Minibinder design against a Limosilactobacillus DUF1642 domain-containing protein

Target sequence: MKIKEAIEIINGTTSTVSAEETNDLLYIYHRNLKGDLKAYNDWFLEMPIDATNWDSICSDWDCLSNIEPRDLARVMDVIQQLLDTPVEERFPEKKYRLRWINDQGHYKNYLNLNSNGAWVFVDDEIDADIFAESGLEQLKKDNPRFAPAIDTMKEEVKDDE

Starting binder: SDAEARALINMFFRLIKQIKELAKAAEAGEMDEEEVEERSSELREERKFIFSEIQKYARESEQ

Computed backbone of the complex, before any changes:
């Protein structure tokens, strides 16, 4: 389970609580009577996104009695699913472009795989195919001569979203 | 029932607090680290059982 998926599940399946990730911490907030997703200073659970057990999770016991037990149980079930997920799998899979050459000349070359299965060069980063890490691993298995070159050409895409 | 679920949830978080207090006592030199681990292991087993009961409630509530 990914952190974003956990947040979507909690926010979509509960009416008295909400979830948000901030600064590598997953927060669970109490909704107020008007249903606001987070009220000032109203979190009651704080989980590091890399937590591996419940002992790393902070809670405010005084607030728990005011939360609908069905919603609490749902939150706890989602948190357990995150704890059971390897930390590296909680985040979006890394994505890459294949950079053939890194020059400042009249072209920047990226390697694409077109719809016909042909490898082609493109000049511009905006036109470059974006490969998921699992897709590149499969291409390396299917094209063992390319495997070392794929590893050398990989250029990580920093996704904003 | 909702009352039973609330009691189980409260107990779960009390056990988390007790385990953290044991860890702090070991850090402060107030308890032996081997004793803390033995006590914490017992509390974690109790917590695991309580959590399984909370999960049953959560699954029943989805119907």
């Amino acid at each position: 389970m990914k952190i974003k998926e956990a947040i979507e599940i909690i926010n979509g399946t509960t009416s008295t609580v909400s979830a948000e990730e901030t600064n590598d911490l997953l927060y669970i907030y109490h909704r107020n009577l008007k249903g606001d997703l987070k009220a000032y200073n109203d979190w009651f659970l704080e989980m590091p996104i890399d937590a591996t057990n419940w002992d790393s999770i902070c809670s405010d016991w005084d607030c728990l009695s005011n939360i609908e037990p069905r919603d609490l149980a749902r939150v706890m079930d989602v948190i357990q699913q995150l704890l059971d997920t390897p930390v590296e799998e909680r985040f979006p899979e890394k994505k890459y472009r294949l950079r053939w050459i890194n020059d400042q000349g009249h072209y920047k070359n990226y390697l694409n795989l077109n719809s016909n299965g042909a490898w082609v060069f493109v000049d511009d980063e905006i036109d470059a195919d974006i490969f998921a890490e699992s897709g590149l691993e499969q291409l390396k298995k299917d094209n063992p001569r390319f495997a070392p070159a794929i590893d050398t050409m990989k250029e990580e895409v920093k996704d904003d979203e | 029932s909702d009352a039973e679920a609330r009691a189980l949830i409260n107990m779960f978080f009390r056990l988390i607090k007790q385990i953290k207090e044991l860890a702090k006592a070991a850090e402060a030199g107030e308890m032996d680290e081997e004793e803390v681990e033995e006590r914490s292991s017992e509390l974690r087993e109790e917590r695991k059982f309580i959590f399984s009961e909370i999960q049953k409630y959560a699954r029943e509530s989805e119907q």

All structures and outcomes here were predicted by computer, and none was measured in an experiment.

1. The first design made the swap K17→M in the binder's first helix, where the lysine had no steady contact with the target. Predicted binding was unchanged. M17 packed against target W61, apparently to little benefit, and the starting binder remained the incumbent.

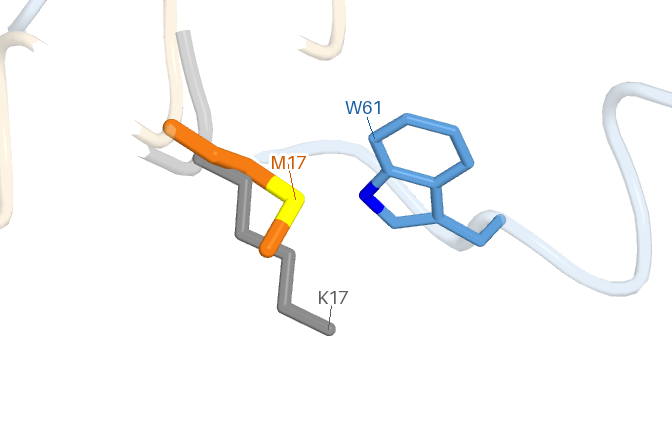
K17→M beside target W61, with the old side chain gray, the new one orange and target residues blue. The close-ups each come from a single predicted structure, whose polar contacts are dashed; the text goes by what most predictions agree on, which may be fewer bonds.

2. R6→G removed a first-helix arginine that hydrogen-bonded to the backbone of target S65 and I67 and lay against P69. Predicted binding stayed level, and the swap was set aside. Glycine only grazed P69, while binder I9 picked up target A73 and binder R14 reached target W61. The arginine's hydrogen bonds seemed dispensable.

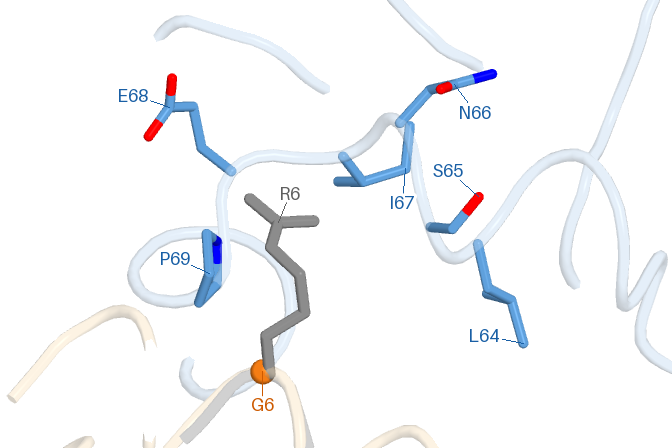
R6→G beside target residues L64 through P69.

3. I54→K replaced a second-helix isoleucine resting on target A73 and M76. With predicted binding unchanged, the incumbent stood. Lysine kept that packing and added a salt bridge to target D77. Losses elsewhere may have offset it: binder Y57 left target P69 and R70, and binder E62 lost its salt bridge to target R74.

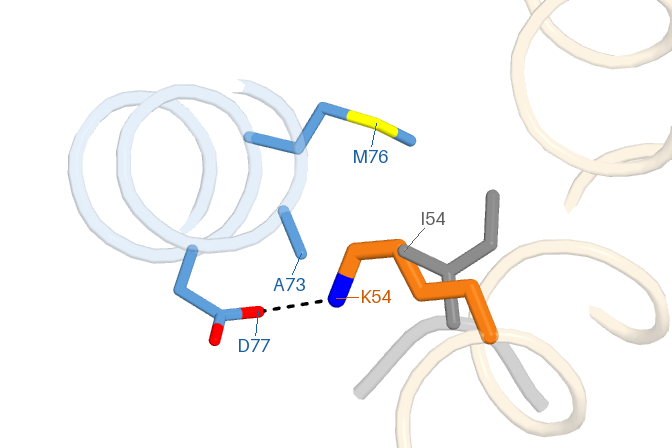
I54→K with target A73, M76 and D77.

4. E62→M, near the end of the second helix, replaced the glutamate paired with target R74. Predicted binding improved, making this design the incumbent. M62 packed against R74, and binder R59 formed a salt bridge with target D77. An exposed charge pair often earns little in water, so nonpolar contact with the arginine may have served better.

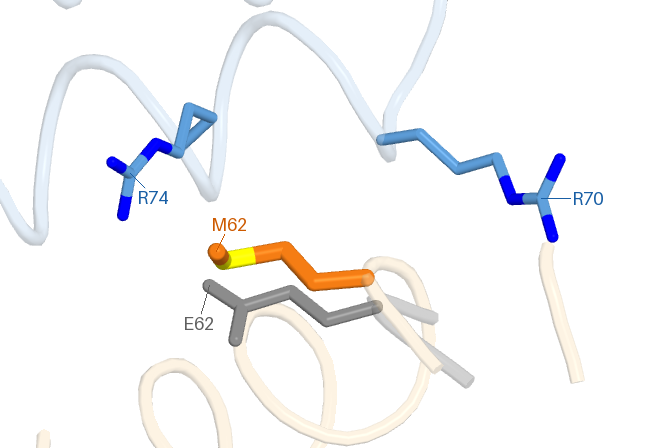
E62→M with target R70 and R74.

5. A58→L enlarged a second-helix residue that touched target A73. The swap improved predicted binding and was carried forward. Leucine reached target R74 and D77 as well as A73, and binder Y57 gained a hydrogen bond to the backbone of target R70. Filling space along this target helix probably outweighed the loss of the new R59 salt bridge and of binder F51's contact with target W54.

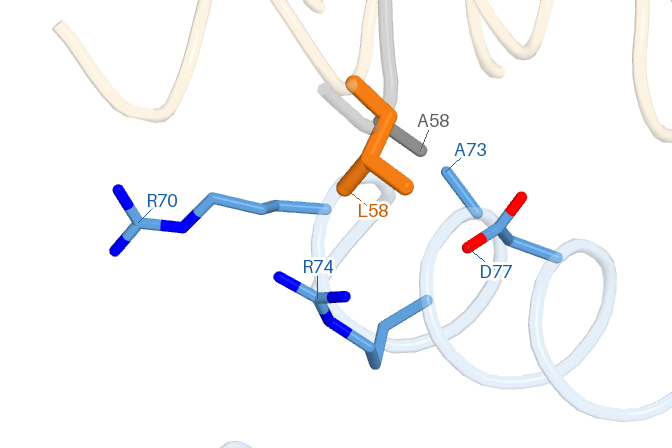
A58→L with target R70, A73, R74 and D77.

6. Y57→I replaced the binder tyrosine that packed against target P69, R70 and A73 and hydrogen-bonded to the R70 backbone. Predicted binding was reduced, so tyrosine stayed. Isoleucine made no steady contact, and the neighboring binder residues I54 and L58 also lost packing. The short, branched side chain likely lacked the ring's reach, and it had no hydroxyl to offer.

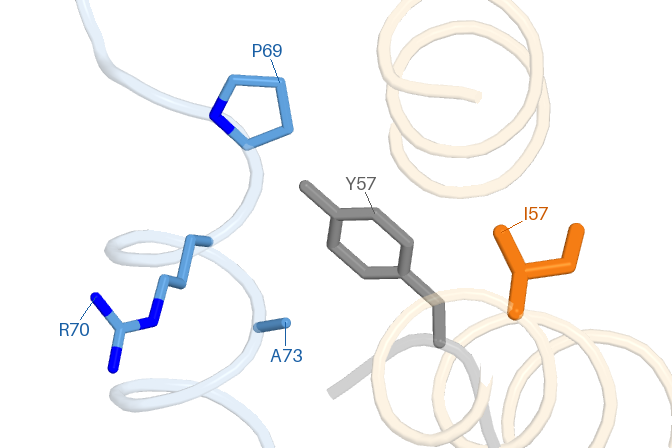
Y57→I with target P69, R70 and A73.

7. R6→Q revisited the binder arginine, which in the incumbent bonded to the backbone of target L64 and I67 and packed on P69. Predicted binding did not shift, and the swap was dropped. Glutamine merely brushed those residues and S65, and binder D2 lost contact with P69. As with glycine, the backbone bonds appeared to matter little.

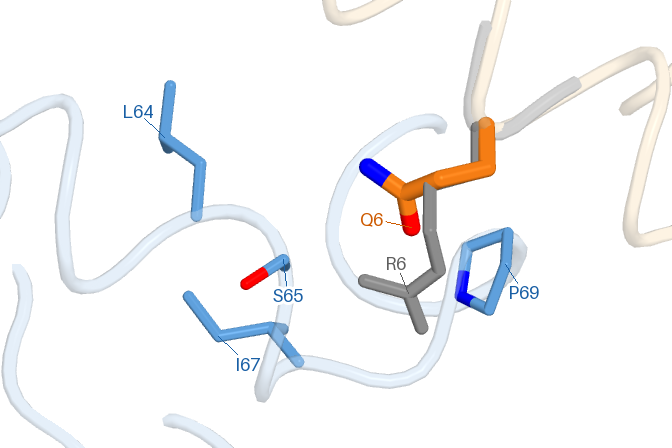
R6→Q with target L64, S65, I67 and P69.

8. F13→R changed a first-helix phenylalanine nestled among target L45, W54, S59, W61 and M76. Predicted binding was sharply reduced, and the incumbent held. Arginine kept only W61 from that group and formed a salt bridge with target D62. The charge pair was probably a poor substitute for a ring that fitted this largely hydrophobic patch.

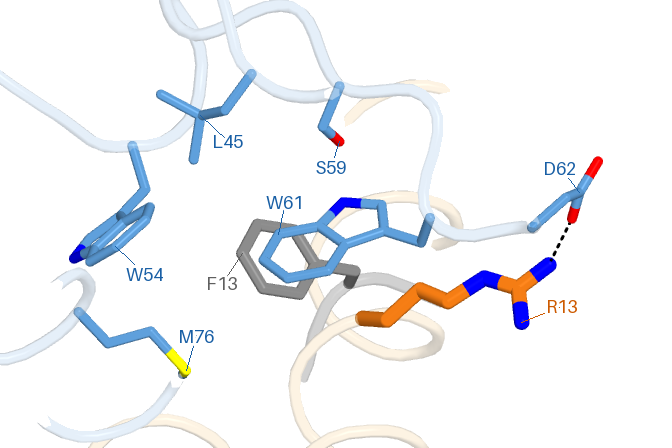
F13→R with target L45, W54, S59, W61, D62 and M76.

9. L58→W put a large ring in place of the binder leucine lying across target A73, R74 and D77. This reduced predicted binding, and leucine was retained. Tryptophan still touched A73 and R74 but missed D77. Since alanine had also ranked below leucine, the site seemed to suit a medium-sized side chain.

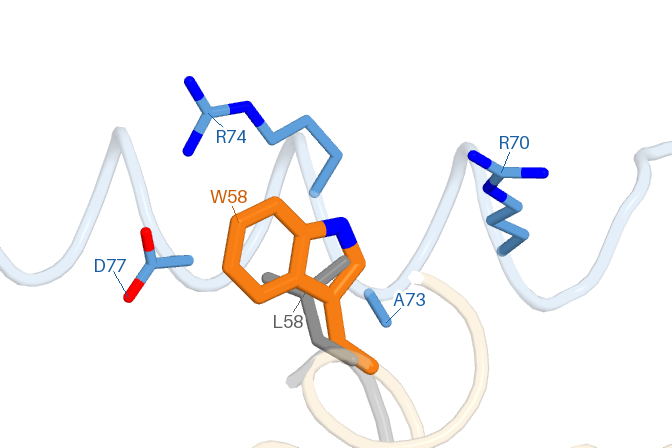
L58→W with target R70, A73, R74 and D77.

10. I9→K altered a first-helix isoleucine packed against target L72 and M76. A large reduction in predicted binding followed, and the design was discarded. Lysine kept L72 and bonded to the backbone of target L64, but it left M76, and binder Y57 lost its hold on target R70. Bringing a charge into this nonpolar area was the likely cost.

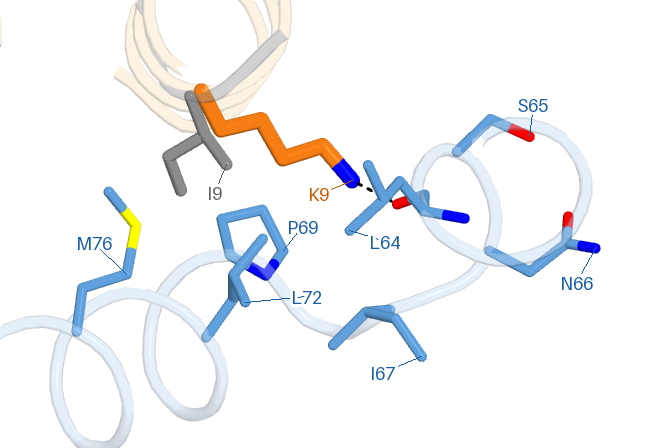
I9→K with target L64, L72, M76 and nearby residues.

11. R44→A shortened a second-helix arginine that formed a salt bridge with target D55. Predicted binding was reduced, leaving the incumbent in place. Alanine had no steady contact, and binder F13 lost target L45, although binder K20 gained a hydrogen bond to the D55 backbone. Position 44 appeared to need a side chain able to reach D55.

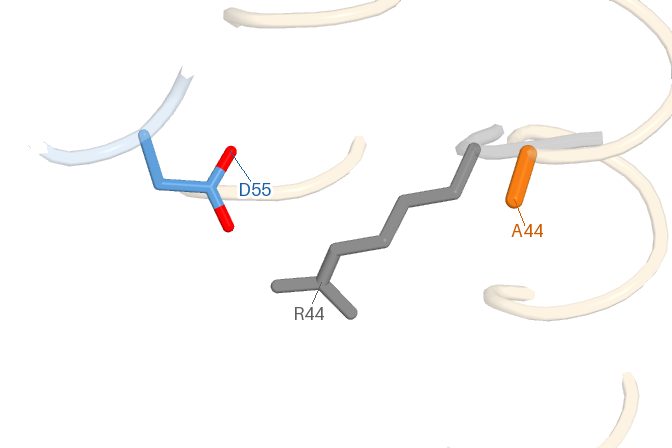
R44→A with target D55.

12. R6→M + K20→Q + Q55→M changed both helices. Binder R6 had engaged the target's L64 and I67 backbone and P69, binder K20 had touched target D55 and bonded to the I57 backbone, and binder Q55 had hydrogen-bonded to target D77. Predicted binding improved, and all three swaps entered the incumbent. M6 packed on target P69 and L72, Q20 bonded to the backbone of target D55 and I57, and M55 lay against target A73 and D77. Binder K17 also gained a bond to the target S59 backbone, and F51 regained target W54. Added packing and backbone bonding plausibly helped, but no single swap could be credited.

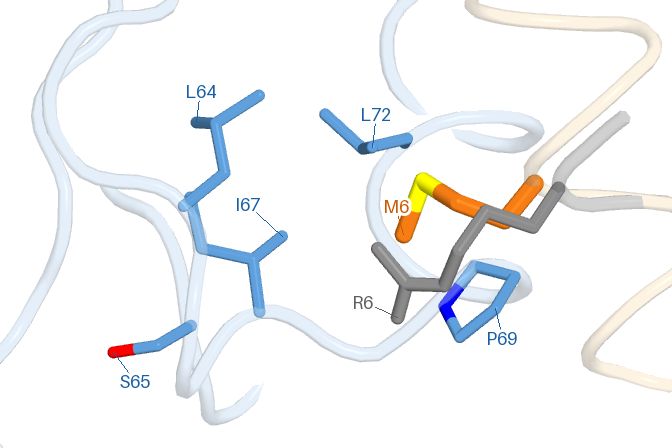
R6→M with target L64, S65, I67, P69 and L72.

13. F12→L + F13→W + F51→M exchanged three binder phenylalanines. All had touched target W54 and M76, with F13 also contacting L45, S59 and W61, and F51 also contacting Q80. Predicted binding was greatly reduced, and none of the swaps was kept. L12 lost W54 and M51 lost Q80, while W13 kept the old partners and added target I57. Binder I9, K17 and R44 also lost contacts, suggesting a disturbed fit that could not be traced to one swap.

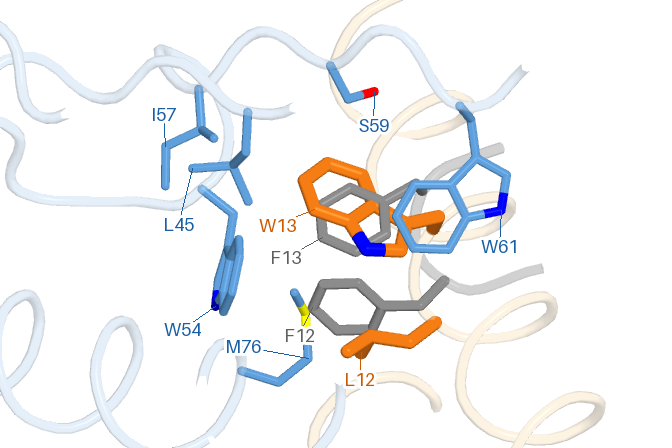
F13→W and F12→L with target L45, W54, I57, S59, W61 and M76.

14. R47→E reversed the charge of the binder's other second-helix arginine paired with target D55. Predicted binding was unchanged, and the incumbent kept R47. Glutamate lost the salt bridge and only skimmed target W54. With binder R44 and Q20 still engaging D55, this bridge may have been redundant.

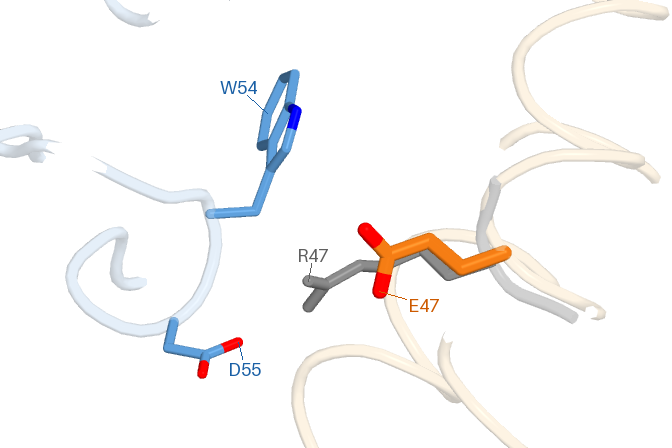
R47→E with target W54 and D55.

15. D32→E + F51→L + M55→R combined a swap in the binder's loop, which made no steady target contact, with two in the second helix. F51 had packed on target W54, M76 and Q80, and M55 on target A73 and D77. The combination left predicted binding unchanged and was not adopted. E32 stayed clear of the target, L51 kept M76 and Q80, and R55 formed a salt bridge with D77 and touched Q80. Either each swap was tolerated, or gains and losses canceled.

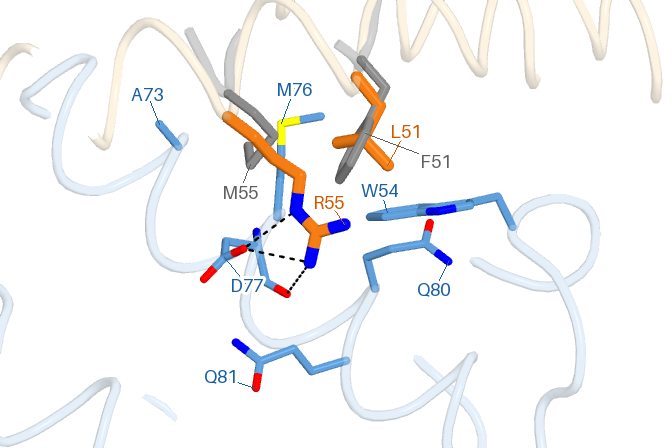
F51→L and M55→R with target W54, A73, M76, D77, Q80 and Q81.

16. F51→V placed a small, branched residue where the binder's ring met target W54, M76 and Q80. Predicted binding was reduced, so phenylalanine remained. Valine made only faint contact with Q80, and binder M55 shifted from target A73 to M76. Valine was probably too short to cover M76, which leucine had still reached.

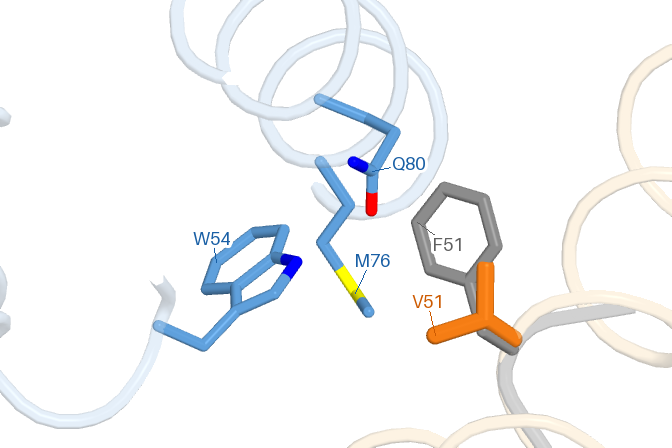
F51→V with target W54, M76 and Q80.

17. R44→Y again replaced the binder arginine that formed a salt bridge with target D55. There was no change in predicted binding, and the incumbent stayed. Tyrosine hydrogen-bonded to D55, though binder F51 lost target W54. Together with the alanine result, this suggested that a polar contact with D55 mattered more than a positive charge.

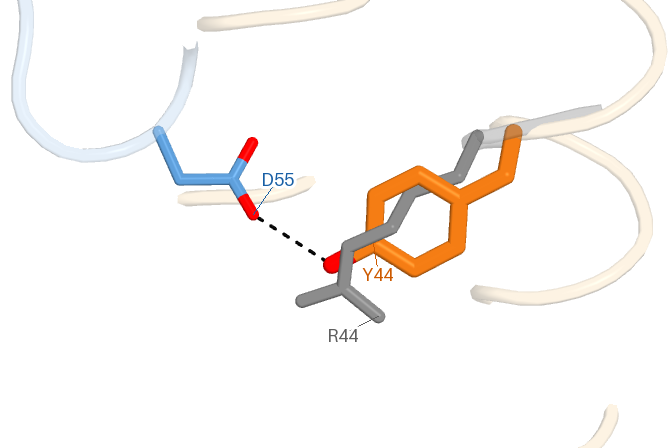
R44→Y with target D55.

The best binder overall was design 12, carrying R6→M + K20→Q + Q55→M + A58→L + E62→M. Its predicted binding was much improved over the start, and its interface was modeled with confidence. M62 no longer appeared among its contacts, so packing against target R74 may not fully explain that swap's earlier gain.

Final binder: SDAEAMALINMFFRLIKQIQELAKAAEAGEMDEEEVEERSSELREERKFIFSEIMKYLRESMQ

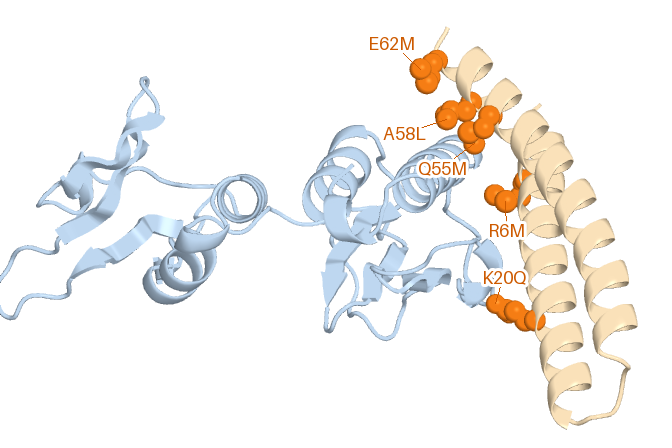
The final complex, with the target pale blue, the binder pale orange and the side chains that differ from the start shown as orange spheres.

The predictions favored a hydrophobic center, with binder I9 against target L72 and M76 and binder F13 among target L45, W54, W61 and M76. Binder F12 and F51 flanked it, and position 51 needed enough length to reach M76. Along the target helix from P69 to D77, they favored tyrosine at binder position 57, leucine at 58 and methionine over glutamate at 62. Target D55 called for a long hydrogen-bond donor at binder position 44, either arginine or tyrosine. Methionines at binder positions 6 and 55 and glutamine at 20 were supported only as a group, while positions 6, 17, 47 and 54 tolerated the single swaps tried.

The predictions argued against a positive charge at binder position 9 or 13, replacing the three central phenylalanines together, shortening 44, 51 or 57 to small nonpolar residues, and tryptophan at 58. Adding a salt bridge did not reliably help, and well-fitted nonpolar packing was the better guide.